The surface this binder covers is made of two helical stretches and the loops around them, where tyrosines, methionines and cysteines lie among several arginines. It belongs to a DUF2769 domain-containing protein from Bacillota.

The target sequence, possibly one domain of that protein: MEEATQPKVCRCLLRDMTGENDYLRSVERYRATMPRRLRTPDALYETRLACCRDCEALQNGTCMQCGCYVEMRAARSDMHCPLTEPRW

The starting design, an 88-residue minibinder: GKSKEEIFEELMEKYRPEIKKTLFEYEPEYDDEGFENEFMFAKEDIKNLLKTNMSKEEKIEFVKNNLLPPAIKEIFVEFLKELFKELQ

This is the structural model for those sequences.
């Protein structure tokens, strides 16, 4: 009995993917060391990421609009969602 | 001759002092570690942009309008223009 092939692409954040992810560790360090004024507050950060989880543009932690890691982009308070109609 | 990767890395290093000066003026709470984090993440965002199917002109516009933080986006517009000249 052949198992269905596991999809190689998931609509998920980096934190939701299985396996090691050096980039996720880099994002965590970035958030810990960035200037306080520019760091998205934790509650807002999670709200932004929840928006990305519901977005059709999300693939393997990246936004297909820009190719950028959403966990990195959302961490900065002076950035916005790259979509033409921003979700955050 | 130099590989495309070598040209990219050398040009990033050429622009490093201007990026550093601009970031420290934009946010004086940056320290050397904070600068290195911003430099590395901007470099990765540009690398990801270069892998996309956008035209050279579209990539420059995307940096201006969507991809990078306000403090450094104009520097990277000039970076891309110079890079595209050198990679022709």
């Amino acid at each position: 009995m052949e198992e269905a092939t596991q999809p190689k692409v998931c609509r998920c954040l980096l934190r939701d993917m299985t396996g090691e992810n050096d980039y996720l560790r880099s994002v965590e360090r970035y958030r810990a060391t960035m200037p306080r004024r520019l760091r998205t507050p934790d509650a807002l950060y999670e709200t932004r990421l929840a928006c990305c989880r519901d977005c059709e543009a999300l693939q393997n932690g990246t936004c297909m609009q820009c190719g950028c890691y959403v966990e990195m982009r959302a961490a900065r308070s002076d950035m916005h969602c790259p979509l033409t109609e921003p979700r955050w | 001759g130099k590989s495309k990767e070598e040209i990219f890395e050398e040009l990033m290093e050429k622009y490093r002092p201007e990026i550093k000066k601009t970031l420290f003026e934009y946010e004086p709470e940056y320290d050397d570690e904070g600068f290195e984090n911003e430099f590395m993440f901007a470099k990765e965002d540009i690398k990801n942009l270069l892998k996309t199917n956008m035209s050279k002109e579209e990539k420059i516009e995307f940096v201006k309008n969507n991809l990078l933080p306000p403090a450094i986006k104009e520097i990277f517009v000039e970076f891309l223009k110079e890079l595209f000249k050198e990679l022709q």

Every structure and binding outcome here comes from computation, not experiment. Each step makes replacements in the working design, the best binder so far.

## Step 1: Y26I/L68F

Binder Y26 hydrogen-bonds to target R37 and D78 and rests against L38, while binder L68 grazes target M79. What does Y26I/L68F do?

Predicted binding is much weaker, and the variant cannot be placed reliably. Isoleucine lacks tyrosine's hydroxyl, so losing the D78 bond is a plausible cause, though neither replacement is tested alone.

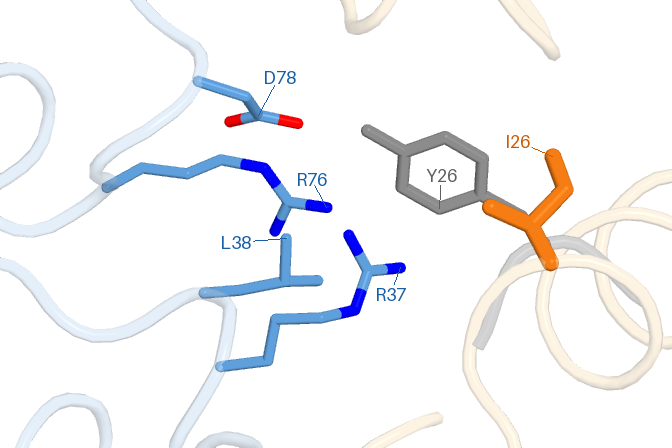
Y26I overlaid on the earlier pose, with the old side chain gray, the new one orange, and target R37, L38, R76 and D78 blue. Each close-up shows one of several predicted models, with close polar atoms joined by dashes; only those that persist from model to model count as bonds in the text.

## Step 2: E27Q/E33D/F62Q/P70Y

Binder E27 and E33 form salt bridges with target R37 and R29; binder F62 lies against target Q65 and C66, and binder P70 against target D78. How does E27Q/E33D/F62Q/P70Y fare?

It ranks far lower, with no dependable pose. Neutralizing one acid and shortening another may weaken both bridges, but the other replacements could matter as much.

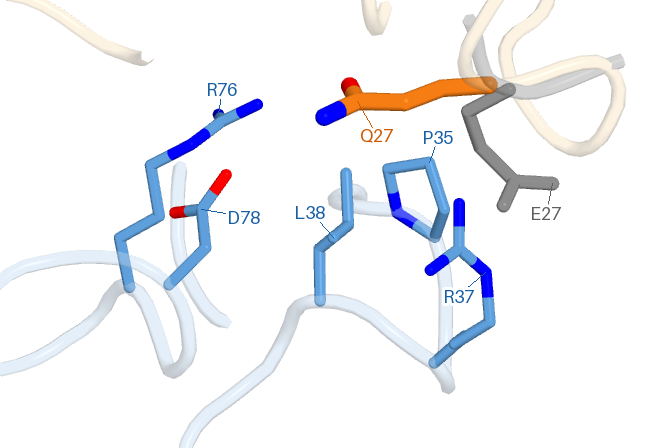
E27Q overlaid on the earlier pose, near target P35, R37 and L38.

## Step 3: Y26V/E27N/N66D/L68F

Binder Y26 and E27 hold target R37 and L38, binder N66 bonds to target R73 and P82, and binder L68 skims target M79. What follows from Y26V/E27N/N66D/L68F?

Predicted affinity falls sharply, leaving the new contacts uncertain. Removing both the ring and the charge beside target R37 may be responsible.

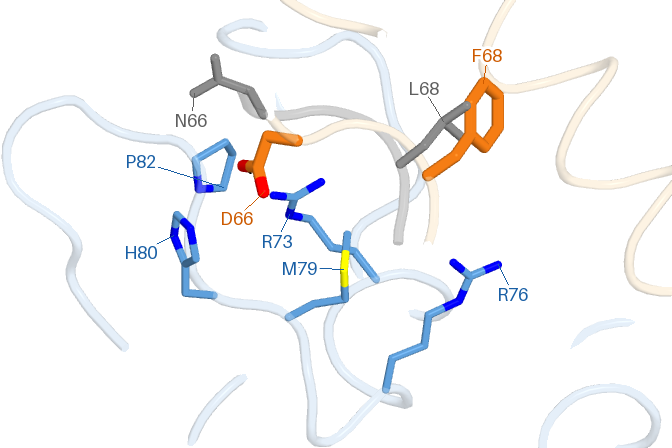
N66D and L68F near target R73, M79, H80 and P82.

## Step 4: N66D/K73R

Binder N66 has a backbone hydrogen bond with target R73, whereas binder K73 makes no lasting contact. Does N66D/K73R matter?

It is predicted to be tolerated, without gain, and is not kept. D66 adds a salt bridge to target R73, and the new arginine brushes target M79. Binder F62 loses target Q65, perhaps offsetting the bridge.

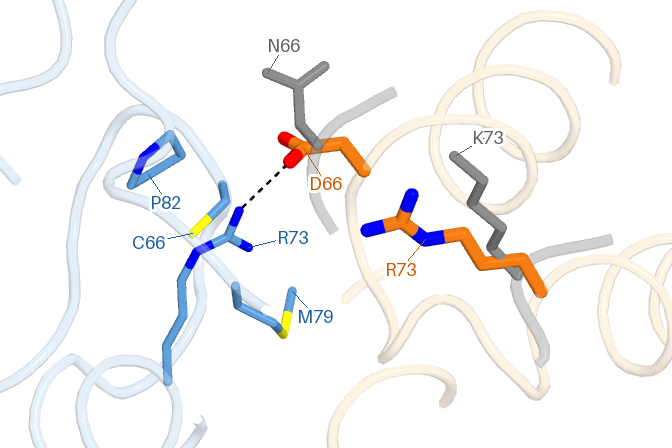
N66D and K73R with target C66, R73, M79 and P82.

## Step 5: N37M/L49F

In the binder's second helix, N37 sits against target Y30, and L49 has no steady partner. What comes of N37M/L49F?

Predicted binding is stronger, and this becomes the working design. M37 meets target R29 and Y30, F49 reaches target C66, and binder F41 gains target V27, although binder N66 loses its bond to target P82. The larger nonpolar side chains probably bury more surface, but their shares cannot be separated.

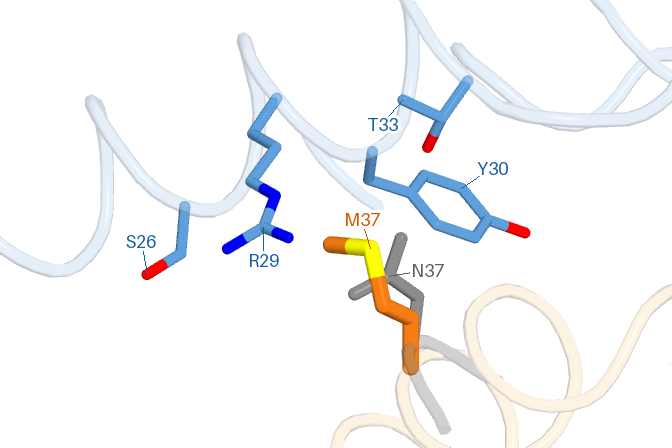
N37M beside target S26, R29, Y30 and T33.

## Step 6: Y30W/T52F

Binder Y30 leans on target P35 and L38; in another loop, binder T52 just reaches target C66 and G67. What happens with the larger rings of Y30W/T52F?

The variant ranks about level and is set aside. W30 keeps the same partners, and F52 spreads over target M64 through G67. Other contacts form too, but binder Y26 loses its bond to target D78 and binder F41 loses target V27, so gains and losses may cancel.

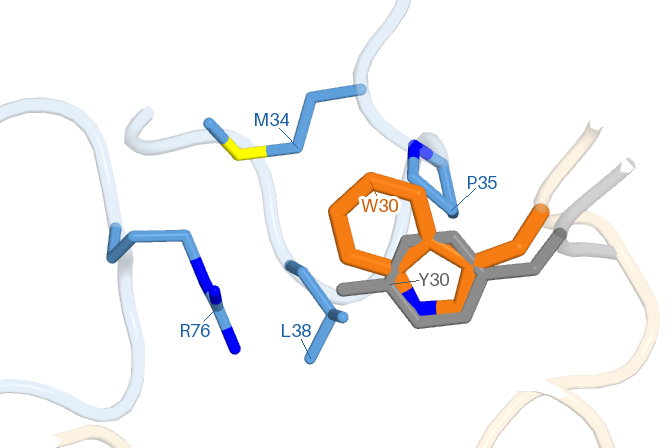
Y30W with target M34, P35, L38 and R76.

## Step 7: Y30R/E33D

With binder Y30 against target P35 and L38, and binder E33 paired with target R29, where does Y30R/E33D rank?

Far lower, and no trustworthy pose emerges. A positive charge may sit poorly on this arginine-rich surface, and aspartate may be too short for the bridge.

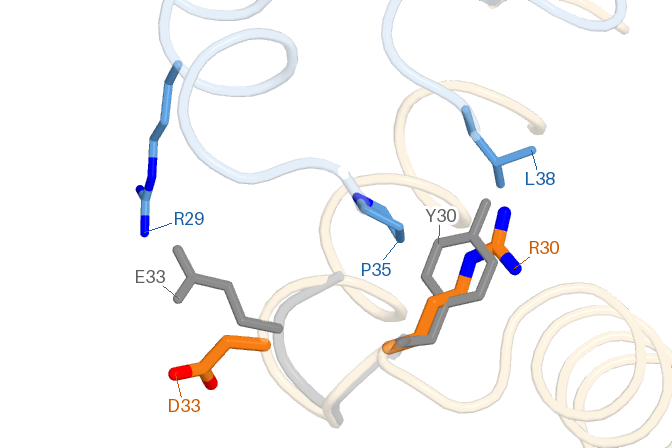
Y30R and E33D overlaid on the earlier pose, with target R29, P35 and L38.

## Step 8: F41D

From the second helix, binder F41 nestles among target Y23, S26, V27, Y30 and M72. What is the effect of F41D alone?

It is predicted to be severely damaging, and the binder's placement becomes uncertain. Aspartate likely leaves this largely nonpolar pocket unfilled while bringing a charge that is costly to bury.

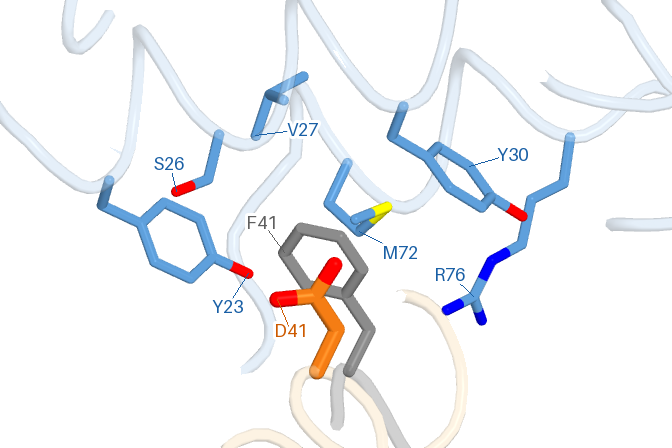
F41D overlaid on the earlier pose, among target Y23, V27, Y30 and M72.

## Step 9: E29Q/E33L/F62H/L68K

Binder E29 touches target P35, E33 pairs with target R29, F62 covers target Q65 and C66, and L68 grazes target M79. How does E29Q/E33L/F62H/L68K compare?

Predicted affinity falls steeply, with no reliable structure to inspect. Leucine cannot form the salt bridge, and removing acids while adding lysine probably suits the target's arginines poorly.

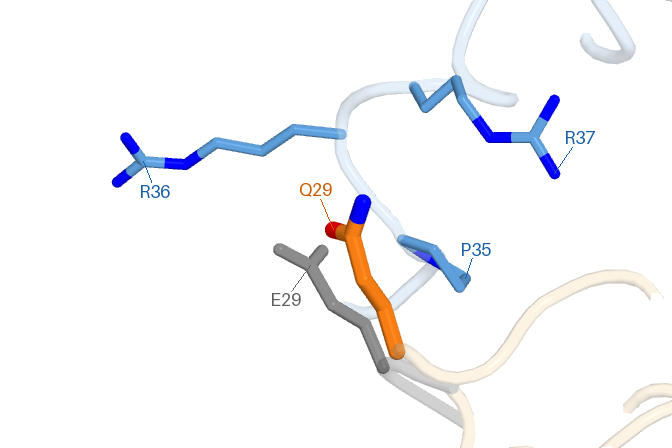
E29Q overlaid on the earlier pose, near target P35, R36 and R37.

## Step 10: Y26S/M37H/F49L/P69I

Binder Y26 engages target R37, L38 and D78; M37 meets target R29 and Y30; F49 touches target C66; and P69 rests on target R76 and M79. What does Y26S/M37H/F49L/P69I bring?

Predicted binding is much weaker. H37 adds a hydrogen bond to target T33 and I69 keeps proline's partners, but S26 loses steady contact, L49 scarcely reaches C66, and binder F41 loses target Y23 and V27. Reduced aromatic contact plausibly outweighs the gains.

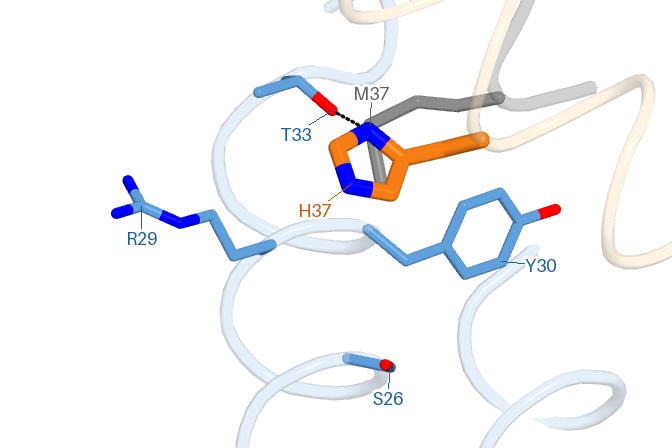
M37H beside target S26, R29, Y30 and T33.

## Step 11: F62T/N66Y

In the binder's third helix, F62 covers target Q65 and C66, and N66 bonds to target R73. What if F62T/N66Y moves the aromatic ring along the helix?

The design ranks lower. Y66 hydrogen-bonds to target Q65 and touches P82, but T62 has no stable contact and binder F41 loses target V27. The new ring apparently does not make up for the old one.

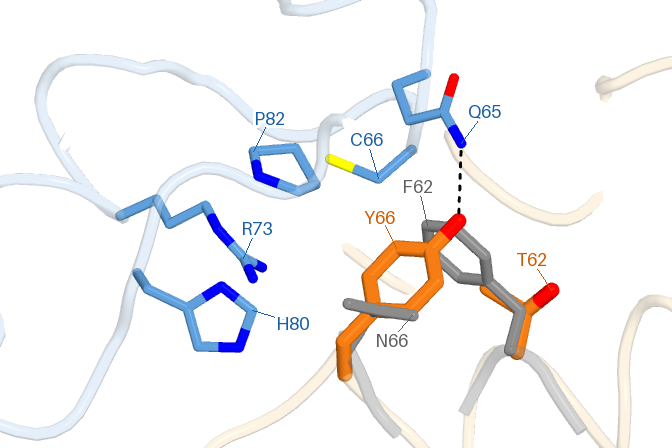
N66Y and F62T with target Q65, C66, R73 and P82.

## Step 12: E38Q/F41M

Binder E38 hydrogen-bonds to target Y30, which also lines the pocket around binder F41. How do the chemically mild replacements E38Q/F41M turn out?

Predicted affinity falls a long way, and the pose is unresolved. The pocket may need a flat ring rather than any nonpolar group, or the charge at 38 may matter, or both.

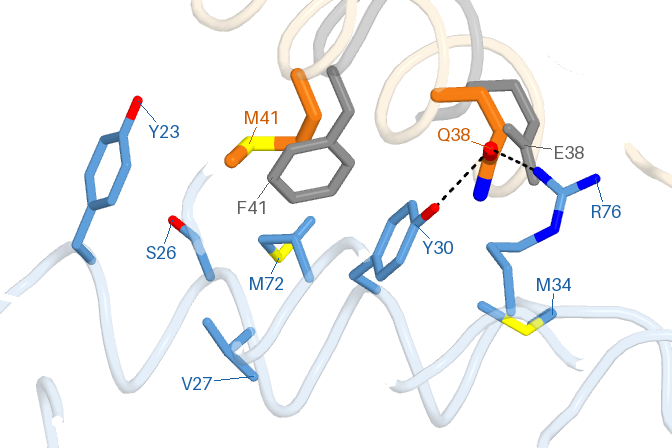
F41M and E38Q among target Y23, V27, Y30, M72 and R76.

## Step 13: E29D/M54K/L68F/F84L

In the binder's loops, E29 touches target P35, while M54 and L68 brush target Q65 and M79 respectively. Binder F84 has no steady contact. What results from E29D/M54K/L68F/F84L?

The set is predicted to be advantageous and is carried forward. K54 hydrogen-bonds to the backbone of target Q65, while D29 and F68 make only glancing contact and L84 none that lasts. The new bond is a plausible contributor, though it is not isolated.

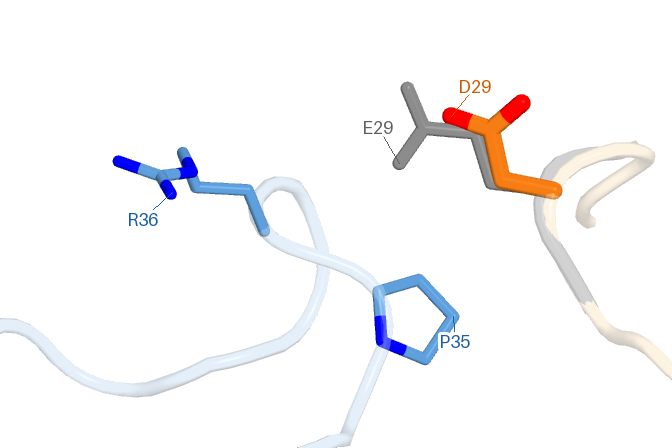
E29D near target P35 and R36.

## Step 14: E44A

Binder E44, in the second helix, has no consistent target partner. Does E44A change anything?

Predicted binding is about the same, so E44 stays. Alanine makes no steady contact either, suggesting that this position contributes little.

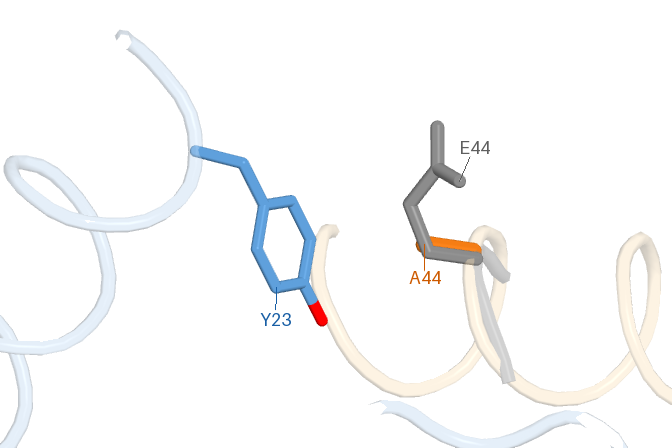
E44A near target Y23.

## Step 15: D29E

Binder D29 lightly touches target P35. What happens when D29E restores the original glutamate?

The ranking hardly moves, and D29 remains. The longer acid lies more fully against P35, yet either seems to serve, so the gain in step 13 probably comes from its other replacements.

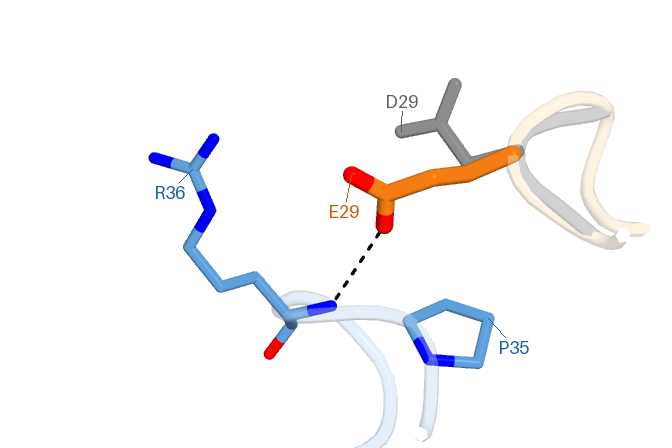
D29E near target P35 and R36.

## Step 16: N66D

Binder N66 still has its backbone hydrogen bond with target R73. What does N66D do by itself?

Predicted affinity rises, and the replacement is kept. D66 retains that bond and adds one to target H80, and its charge likely suits the nearby arginine. The level result in step 4 involved K73R and an earlier working design, so the benefit appears to depend on context.

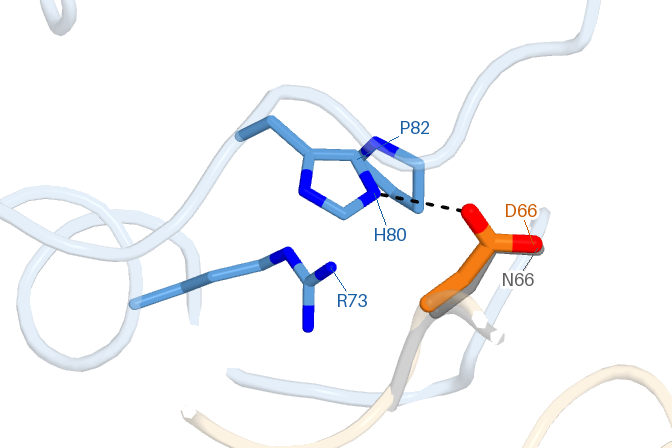
N66D with target R73, H80 and P82.

## What the predictions favor

The best design carries E29D/N37M/L49F/M54K/N66D/L68F/F84L and ranks far higher than the start, with a confidently modelled interface.

Its sequence: GKSKEEIFEELMEKYRPEIKKTLFEYEPDYDDEGFEMEFMFAKEDIKNFLKTNKSKEEKIEFVKNDLFPPAIKEIFVEFLKELLKELQ

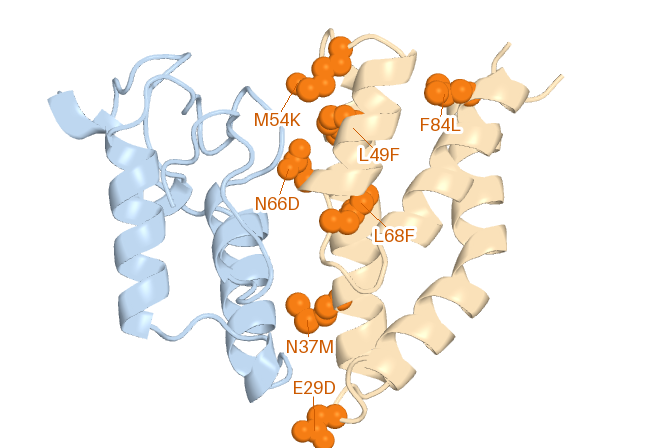
The final complex, with the target pale blue, the binder pale orange, and side chains that differ from the start as orange spheres.

The predictions favor aromatic contacts surrounded by acids. On the binder, F41 fills the pocket by target Y30 and M72, Y26 and Y30 cover target L38, and F49 and F62 meet target C66. Binder E27, E33 and E38 pair with target R37, R29 and R76 respectively. Single replacements support phenylalanine over aspartate at binder position 41 and aspartate over asparagine at 66. Methionine at 37, phenylalanine at 49 and lysine at 54 are favored only as members of groups, while position 29 accepts either acid and 44 tolerates alanine.

The clearest thing to avoid is an acid in place of binder F41. Combined replacements also argue against removing the rings at binder positions 26, 30 and 62, or shortening or neutralizing the glutamates that pair with the target's arginines.